Mutational analysis of a minibinder against a Nocardioides HEPN domain protein

A tryptophan projecting from a helix was the most distinctive residue of the site studied on the target, a SAV-6107-like HEPN domain-containing protein from Nocardioides. Variants of a 75-residue helical minibinder were each made from, and compared with, the best design so far, termed the incumbent. All structures and effects on binding were computed, and none was tested by experiment.

Target sequence: MSTLPPALSSALQALDHALDSPRRSGVALGNWRWVVRQRITQVREGLVGEAAGSDDGWLAARGGAAFRERNALLARLGTLGPQVLETPDVEATRVEAKRLVLDIHRHVQQTHDRTPRGGRLEHDGAE

Starting binder: MSVKERIRREIIRIRNRQFDAMSSLANRIAELLEEAREEGEEEEVEEIDAEIERILHRASKRLDKLFDRLLELVE

Backbone model:
């Protein structure tokens, strides 16, 4: 039902999958931390690219609440990435990352599910 | 497209390949260690597992920092 930009959708799916991967201890846990760290980076890049790669880039200053929400999500990603590499509380960090995945999904759905959606650019400057 | 943007894209592409290679190595080692645990070598495995994890952790952090530094130059 929702439509997400393909690159961001793929990155979110990869992050969510990585978060559910085995993470027993030692090397396995270290690899889990490493993979999750990289998927967080890819999500951040996808979220940044979504805004920068469209003709809506010059409208970003006009976006209000949606723009502020996207920037808050980017800040959370930037904090969480380095944290996952070092955190002694792995499960708490995993839960926070899972919540962040959901929050990004919700943000993008709200941004892209506004009527009329059809790939049309009928709202140049309308917000 | 600017030269900075072309360099940035190449750094990201190479970063992702290096990250995947590190993860593949770590994953394979984790599989071998788990096989050894199942065969009853638990104490020896625990010591080796911790030492290898420390080495990979330090390498991963250095690799992550390397690419962050490179990307800062071209943003």
């Amino acid at each position: 039902m929702s439509t997400l930009p393909p690159a961001l959708s793929s990155a979110l799916q990869a992050l969510d999958h990585a978060l559910d991967s085995p993470r027993r201890s030692g090397v396995a846990l270290g690899n889990w931390r490493w993979v999750v760290r990289q998927r967080i980076t890819q999500v951040r890049e996808g979220l940044v690219g979504e805004a920068a790669g469209s003709d809506d880039g010059w409208l970003a200053a006009r976006g209000g609440a949606a723009f502020r929400e996207r920037n808050a999500l980017l800040a959370r990603l930037g904090t969480l990435g380095p944290q996952v590499l070092e955190t002694p509380d792995v499960e708490a960090t995993r839960v926070e990352a899972k919540r962040l995945v959901l929050d990004i999904h919700r943000h993008v759905q709200q941004t892209h599910d506004r009527t009329p959606r059809g790939g049309r650019l009928e709202h140049d400057g309308a917000e | 497209m600017s030269v900075k943007e072309r360099i940035r894209r190449e750094i990201i592409r190479i970063r992702n390949r290096q990250f995947d290679a590190m993860s593949s190595l770590a994953n394979r080692i984790a599989e071998l260690l788990e096989e050894a645990r199942e065969e009853g070598e638990e104490e020896e495995v625990e010591e080796i597992d911790a030492e290898i994890e420390r080495i990979l952790h330090r390498a991963s952090k250095r690799l992550d920092k390397l690419f962050d530094r490179l990307l800062e130059l071209v943003e």

In the starting model, Phe19 and Met22 of binder helix 1 and Ser60, Leu63 and Asp64 of helix 2 surrounded that tryptophan, target Trp34. Binder Ile29, Leu33, Asp49, Ile52 and Glu53 gathered around target Val27. Salt bridges joined binder Arg15, Glu34, Lys61 and Asp64 to target Glu45, Arg24, Glu86 and Arg37, respectively. Below, residues belong to the binder unless assigned to the target.

(1) Ala26→Leu + Ser60→Ala underperformed the starting design in silico. On helix 1, Leu26 kept the contact with target Asn31 and also reached target Trp34, which Ala60 on helix 2 touched as the serine had. Elsewhere, Asp64 gained packing against target Arg37, but His57 lost its hydrogen bond to target Glu86. The added packing may not have repaid that polar loss.

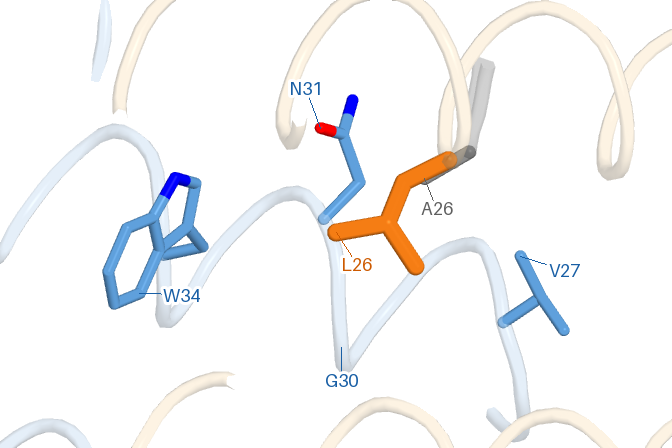
Ala26→Leu is shown beside target Val27, Gly30, Asn31 and Trp34, with the old side chain gray, the new one orange and target residues blue. In every panel, a dashed line is a polar contact in that particular model; the text goes by what most predictions agree on, which may be fewer bonds.

(2) Ile29→Tyr + Ala30→Pro ranked far worse than the incumbent. The original helix 1 residues had rested against target Val27 and Ala28, respectively, whereas the variant could not be placed reliably on the target. Proline interrupts helical hydrogen bonding and tyrosine needs more room than isoleucine, so either could have disturbed this close fit.

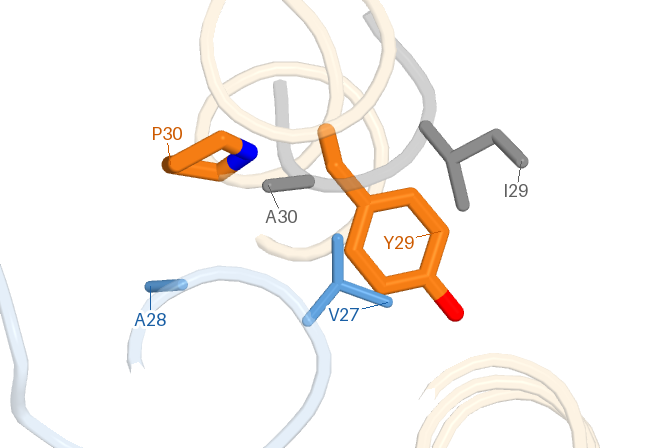
Ile29→Tyr and Ala30→Pro are shown with target Val27 and Ala28.

(3) Arg15→Asp + Phe19→Leu + Arg37→Glu was predicted to destabilize the complex greatly. No dependable binding geometry emerged for these helix 1 mutations. Aspartate put a negative charge where Arg15 had paired with target Glu45, and leucine removed the ring that had lain against target Trp34 and Gln38. Any relief of the repulsion between binder Arg37 and target Arg24 was apparently outweighed.

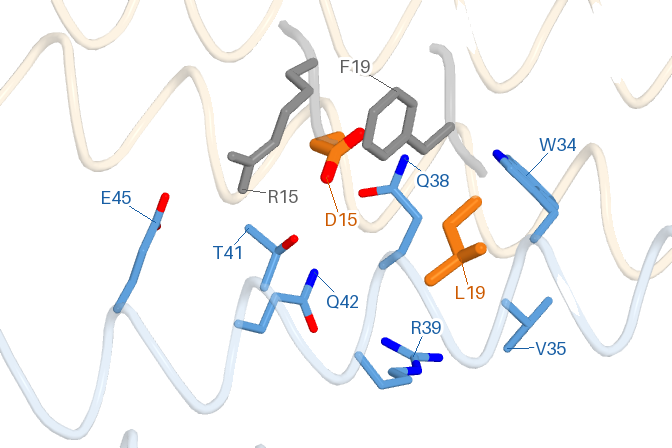
Phe19→Leu and Arg15→Asp appear against target residues including Trp34, Gln38 and Glu45.

(4) Ser23→Thr + Glu53→Tyr ranked about level with the incumbent and was not adopted. Ser23 had only grazed the target, while Thr23 met target Trp34 and Val35. On helix 2, Tyr53 retained target Gly26 and Val27 and extended to target Gly30 and Trp34. Ala26, Leu56 and His57 also engaged the tryptophan, but Phe19 let go of it and Leu33 left target Val27, suggesting that gains and losses cancelled.

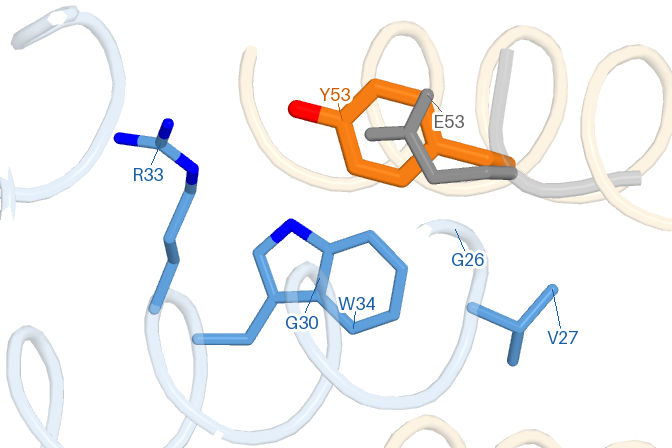
Glu53→Tyr is drawn with target Gly26, Val27, Gly30, Arg33 and Trp34.

(5) For Phe19→Asn + Glu34→Lys + Asp49→Ala, the predicted effect was strongly negative. The binder's position became uncertain, and each mutation offered a possible cause. Asparagine lacked the aromatic surface that had met target Trp34, lysine reversed the charge paired with target Arg24, and alanine could not reproduce the hydrogen bond from Asp49 to the backbone of target Val27.

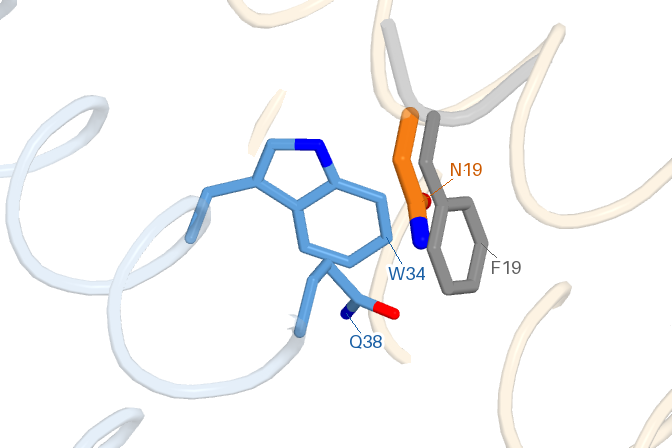
Phe19→Asn is superimposed on the incumbent's pose beside target Trp34 and Gln38.

(6) Ile12→Thr + Lys61→Asn was inferior by the score. Ile12 on helix 1 had only brushed target Glu45, and threonine made no lasting contact. Lys61 on helix 2 had lain against target Glu86 and formed a salt bridge with it, whereas the shorter, neutral asparagine scarcely reached target Leu85 and Glu86. Loss of the ion pair seemed the likelier cause, although it was not tested alone.

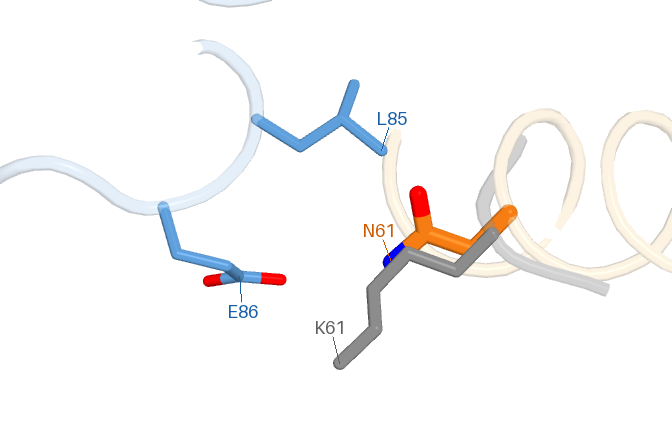
Lys61→Asn is shown near target Leu85 and Glu86.

(7) Asn16→Glu + Ala30→Arg underperformed by a wide margin in silico. On helix 1, Asn16 had made marginal contact with target Gln42, and Ala30 had sat against target Ala28. A long, charged arginine may have been hard to accommodate where two alanines had met, but the variant gave no trustworthy model of the complex to confirm this.

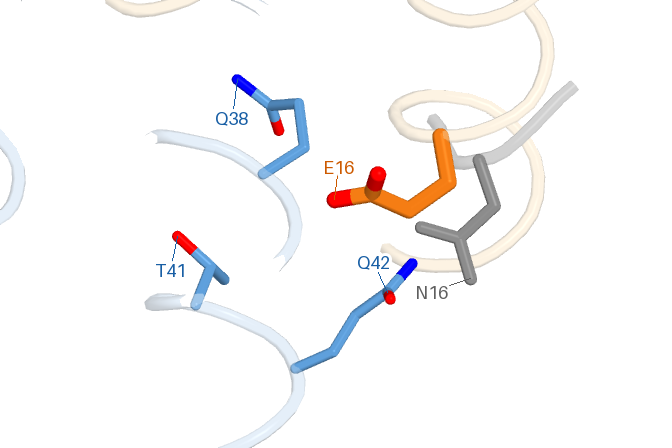
Asn16→Glu is overlaid on the incumbent's pose with target Gln38, Thr41 and Gln42.

(8) Glu53→Lys + Lys61→Glu + Leu63→Phe ranked much worse. With these helix 2 mutations, the binding mode was unresolved. Glu61 would be expected to repel target Glu86, the former partner of Lys61. The variant also reversed the charge beside target Gly26 and Val27 and enlarged a side chain touching target Trp34, so the penalty could not be assigned to one position.

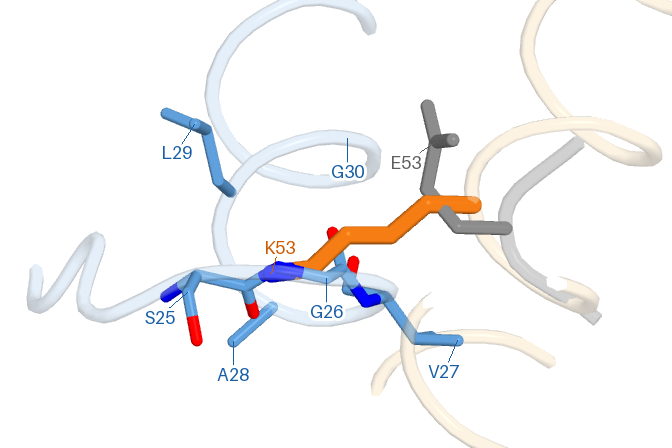
Glu53→Lys is placed on the incumbent's pose alongside target Ser25 through Gly30.

(9) Ile12→Lys + Glu51→Arg outperformed the starting design in silico. Lys12 settled against target Glu45, which isoleucine had hardly reached, and plausibly complemented its negative charge alongside Arg15, though no new salt bridge was seen. Position 51 on helix 2 had no persistent target contact before or after, but an indirect contribution remained possible. The gain came although Phe19 lost its backbone hydrogen bond with target Trp34, Leu63 lost contact with that ring, and Lys61 lost packing against target Glu86. Both mutations were carried forward in the new incumbent.

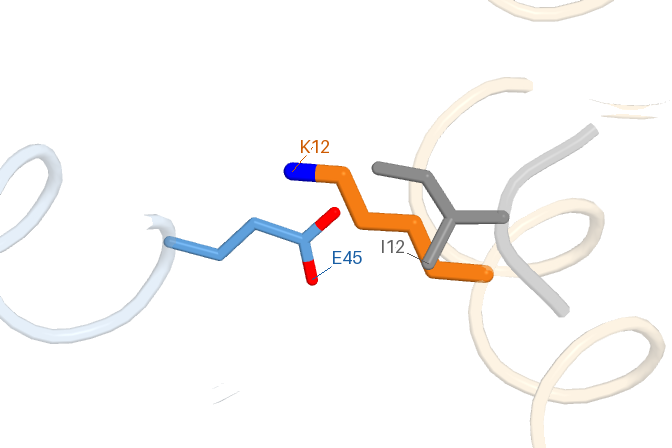
Ile12→Lys is shown with target Glu45.

(10) Phe19→Glu + Glu53→Met had a negative predicted effect relative to the new incumbent. Glu19 traded packing against target Trp34 and Gln38 for a salt bridge with target Arg37, while Met53 added target Gly30 to its neighbors. Asp20 and Leu56 gained contacts too. However, Lys12 and Arg15 both left target Glu45, Arg15 approached the like-charged target Arg37, and Leu33 parted from target Val27. The new ion pair apparently did not compensate.

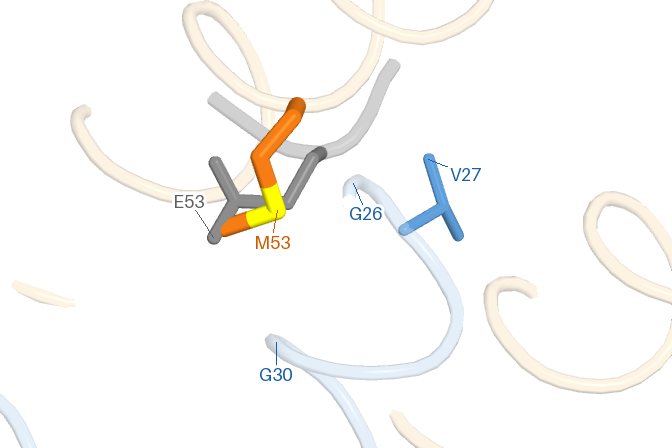
Glu53→Met appears beside target Gly26, Val27 and Gly30.

(11) Lys12→Phe + Phe19→Arg was markedly inferior by the score. Phe12 gave up the contact with target Glu45 and found no replacement. Arg19 still touched target Gln38, but exchanged target Trp34 for the positively charged target Arg37. Leu56 gained packing against the tryptophan as Asp64 lost it. Charge repulsion probably compounded the loss of the aromatic contact.

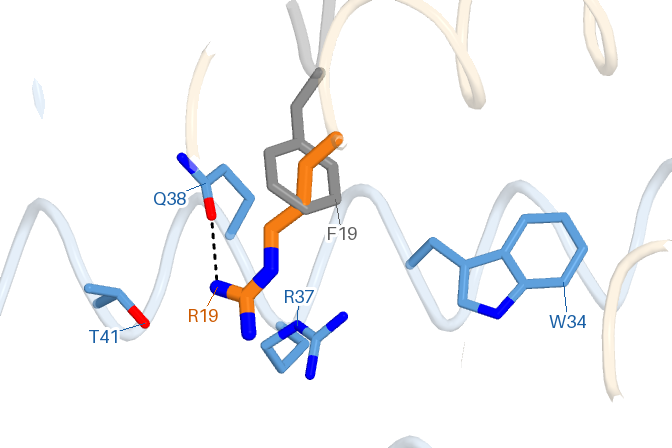
Phe19→Arg is drawn among target Trp34, Arg37, Gln38 and Thr41.

(12) Leu33→Phe + Asp49→Ile was predicted to destabilize the complex severely. Leu33 and Asp49 had converged on target Val27 from different helices, with the aspartate also touching target Gly26. No reliable arrangement was found for the variant. Isoleucine's side chain could not accept a hydrogen bond from the target backbone, and phenylalanine may have crowded the valine.

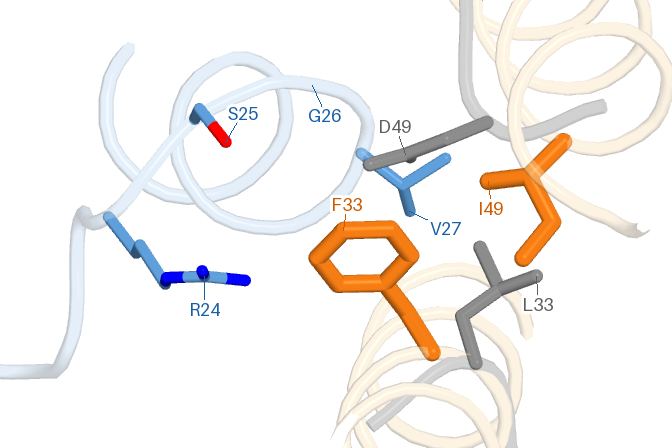
Asp49→Ile and Leu33→Phe are superimposed on the incumbent's pose near target Arg24 through Val27.

(13) Ile52→Arg + Glu53→Gln ranked far worse than the incumbent. Both original helix 2 residues had contacted target Val27, and Glu53 had also met target Gly26. The new contacts could not be established. Placing a charged arginine in the nonpolar cluster around the valine seemed more disruptive than exchanging glutamate for the similarly sized glutamine.

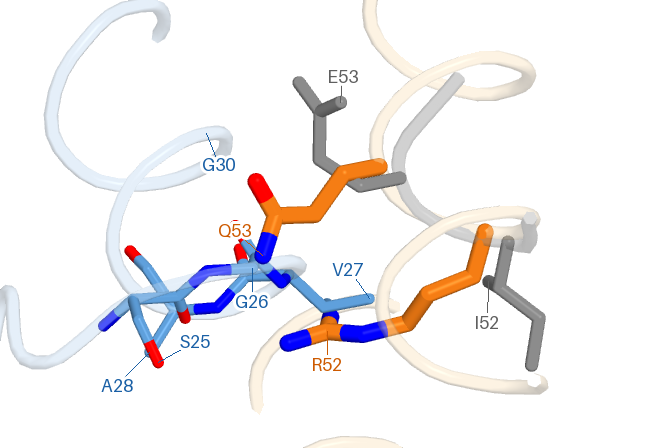
Glu53→Gln and Ile52→Arg are overlaid on the incumbent's pose with target Ser25 through Ala28 and Gly30.

(14) Arg15→Ser + Ser23→Leu + Arg37→Glu underperformed in silico. In this incumbent, Ser23 formed a hydrogen bond to target Asn31, which leucine replaced with a nonpolar contact to target Val35. Ser15 forfeited the salt bridge to target Glu45, and Glu37 removed the like charge near target Arg24 without pairing with it. Lys12, Ala26 and Ala30 also lost their partners, suggesting a loosening along helix 1.

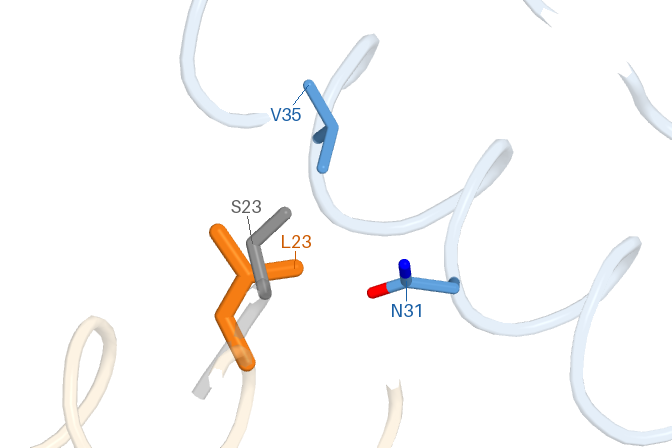
Ser23→Leu is shown with target Asn31 and Val35.

(15) The predicted effect of Arg15→Asn + Phe19→Tyr + Ile52→Val was large and negative. Tyr19 and Val52 kept their predecessors' partners, but Asn15 lost target Glu45. Ile29 and Leu33 withdrew from target Val27, as did Ala30 from target Ala28. New packing by Ala26 and Leu56 against target Trp34, and by Lys61 against target Glu86, apparently could not offset losses at both ends of the interface.

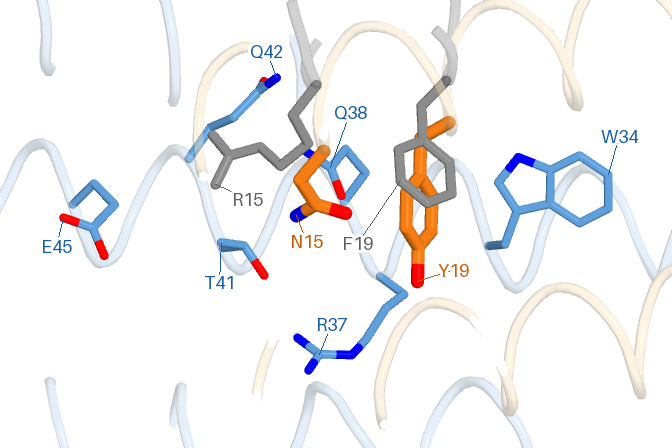
Phe19→Tyr and Arg15→Asn appear with target residues including Trp34, Gln38 and Glu45.

(16) Arg37→Phe + Glu53→Arg + Leu56→Ile was far inferior by the score. Binder Arg37 had been near target Arg24, Glu53 had lain along target Gly26 and Val27, and Leu56 had just skimmed that valine. The variant's placement was too uncertain for contacts to explain the result. As in variant 8, a positive charge at position 53 was one suspect among several.

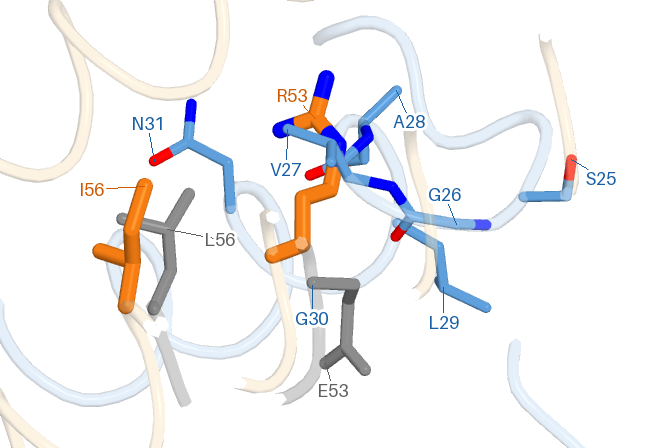
Glu53→Arg and Leu56→Ile are placed on the incumbent's pose beside target Ser25 through Asn31.

(17) Asp20→Glu + Ser23→Phe + Leu73→Ala was predicted to stabilize the complex, and all three mutations were kept. Where Ser23 had offered a hydrogen bond to target Asn31, Phe23 made a backbone hydrogen bond with that residue and spread across target Asn31, Trp34, Val35 and Gln38. Glu20 preserved the aspartate's salt bridge with target Arg39, and Glu53 gained target Gly30. Position 73 on helix 2 remained out of regular contact. The ring, which covered more of the target helix than threonine or leucine had, was the most plausible source of the gain, but no variant isolated it.

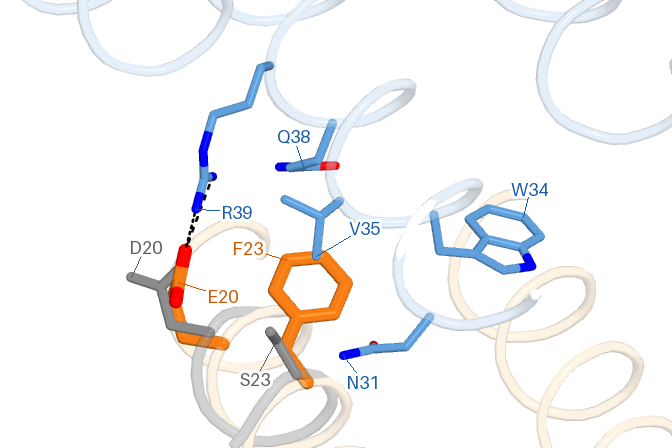
Ser23→Phe and Asp20→Glu are drawn with target Asn31, Trp34, Val35, Gln38 and Arg39.

The best design overall was variant 17, which carried Ile12→Lys + Asp20→Glu + Ser23→Phe + Glu51→Arg + Leu73→Ala. It ranked far better than the starting design, and its interface was predicted with confidence.

Final binder: MSVKERIRREIKRIRNRQFEAMFSLANRIAELLEEAREEGEEEEVEEIDARIERILHRASKRLDKLFDRLLEAVE

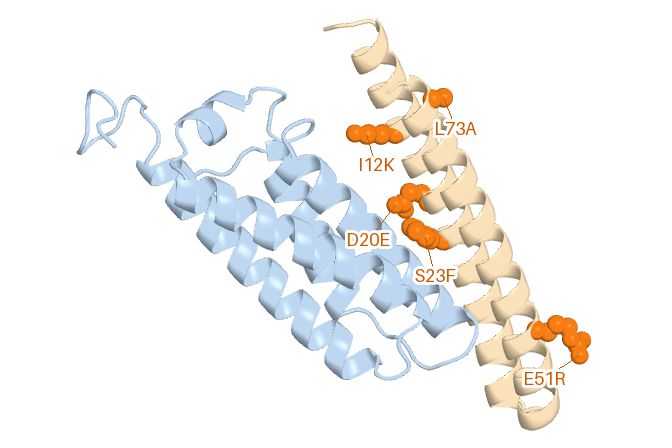
The whole final complex is shown with the target pale blue, the binder pale orange and side chains that differ from the start as orange spheres.

Taken together, the predictions favored a binder that enclosed target Trp34 while holding both ends of the site. At the center, they favored phenylalanines at positions 19 and 23, with His57, Ser60, Lys61 and Asp64 meeting the tryptophan from helix 2. Around target Val27, the preferred design used aliphatic side chains at 29, 33, 52 and 56, an aspartate at 49 to bond with the target backbone, and a glutamate at 53. Small alanines at 26 and 30 fitted against target Asn31 and Ala28, and Asn27 added a hydrogen bond to the former. Complementary charges completed the interface: positive at 12 and 15 for target Glu45 and at 61 for target Glu86, and negative at 20 and 64 for target Arg39 and Arg37.

The predictions disfavored every variant that replaced Arg15, Phe19, Asp49 or Lys61, put proline or arginine at 30, introduced an aromatic ring at 29 or 33, or placed a positive charge at 52 or 53. Because mutations always came in combination, these patterns were inferences about individual positions. Extra contact with target Trp34 was not sufficient by itself, and was favored only in a design that also retained the Val27 cluster and the surrounding polar contacts.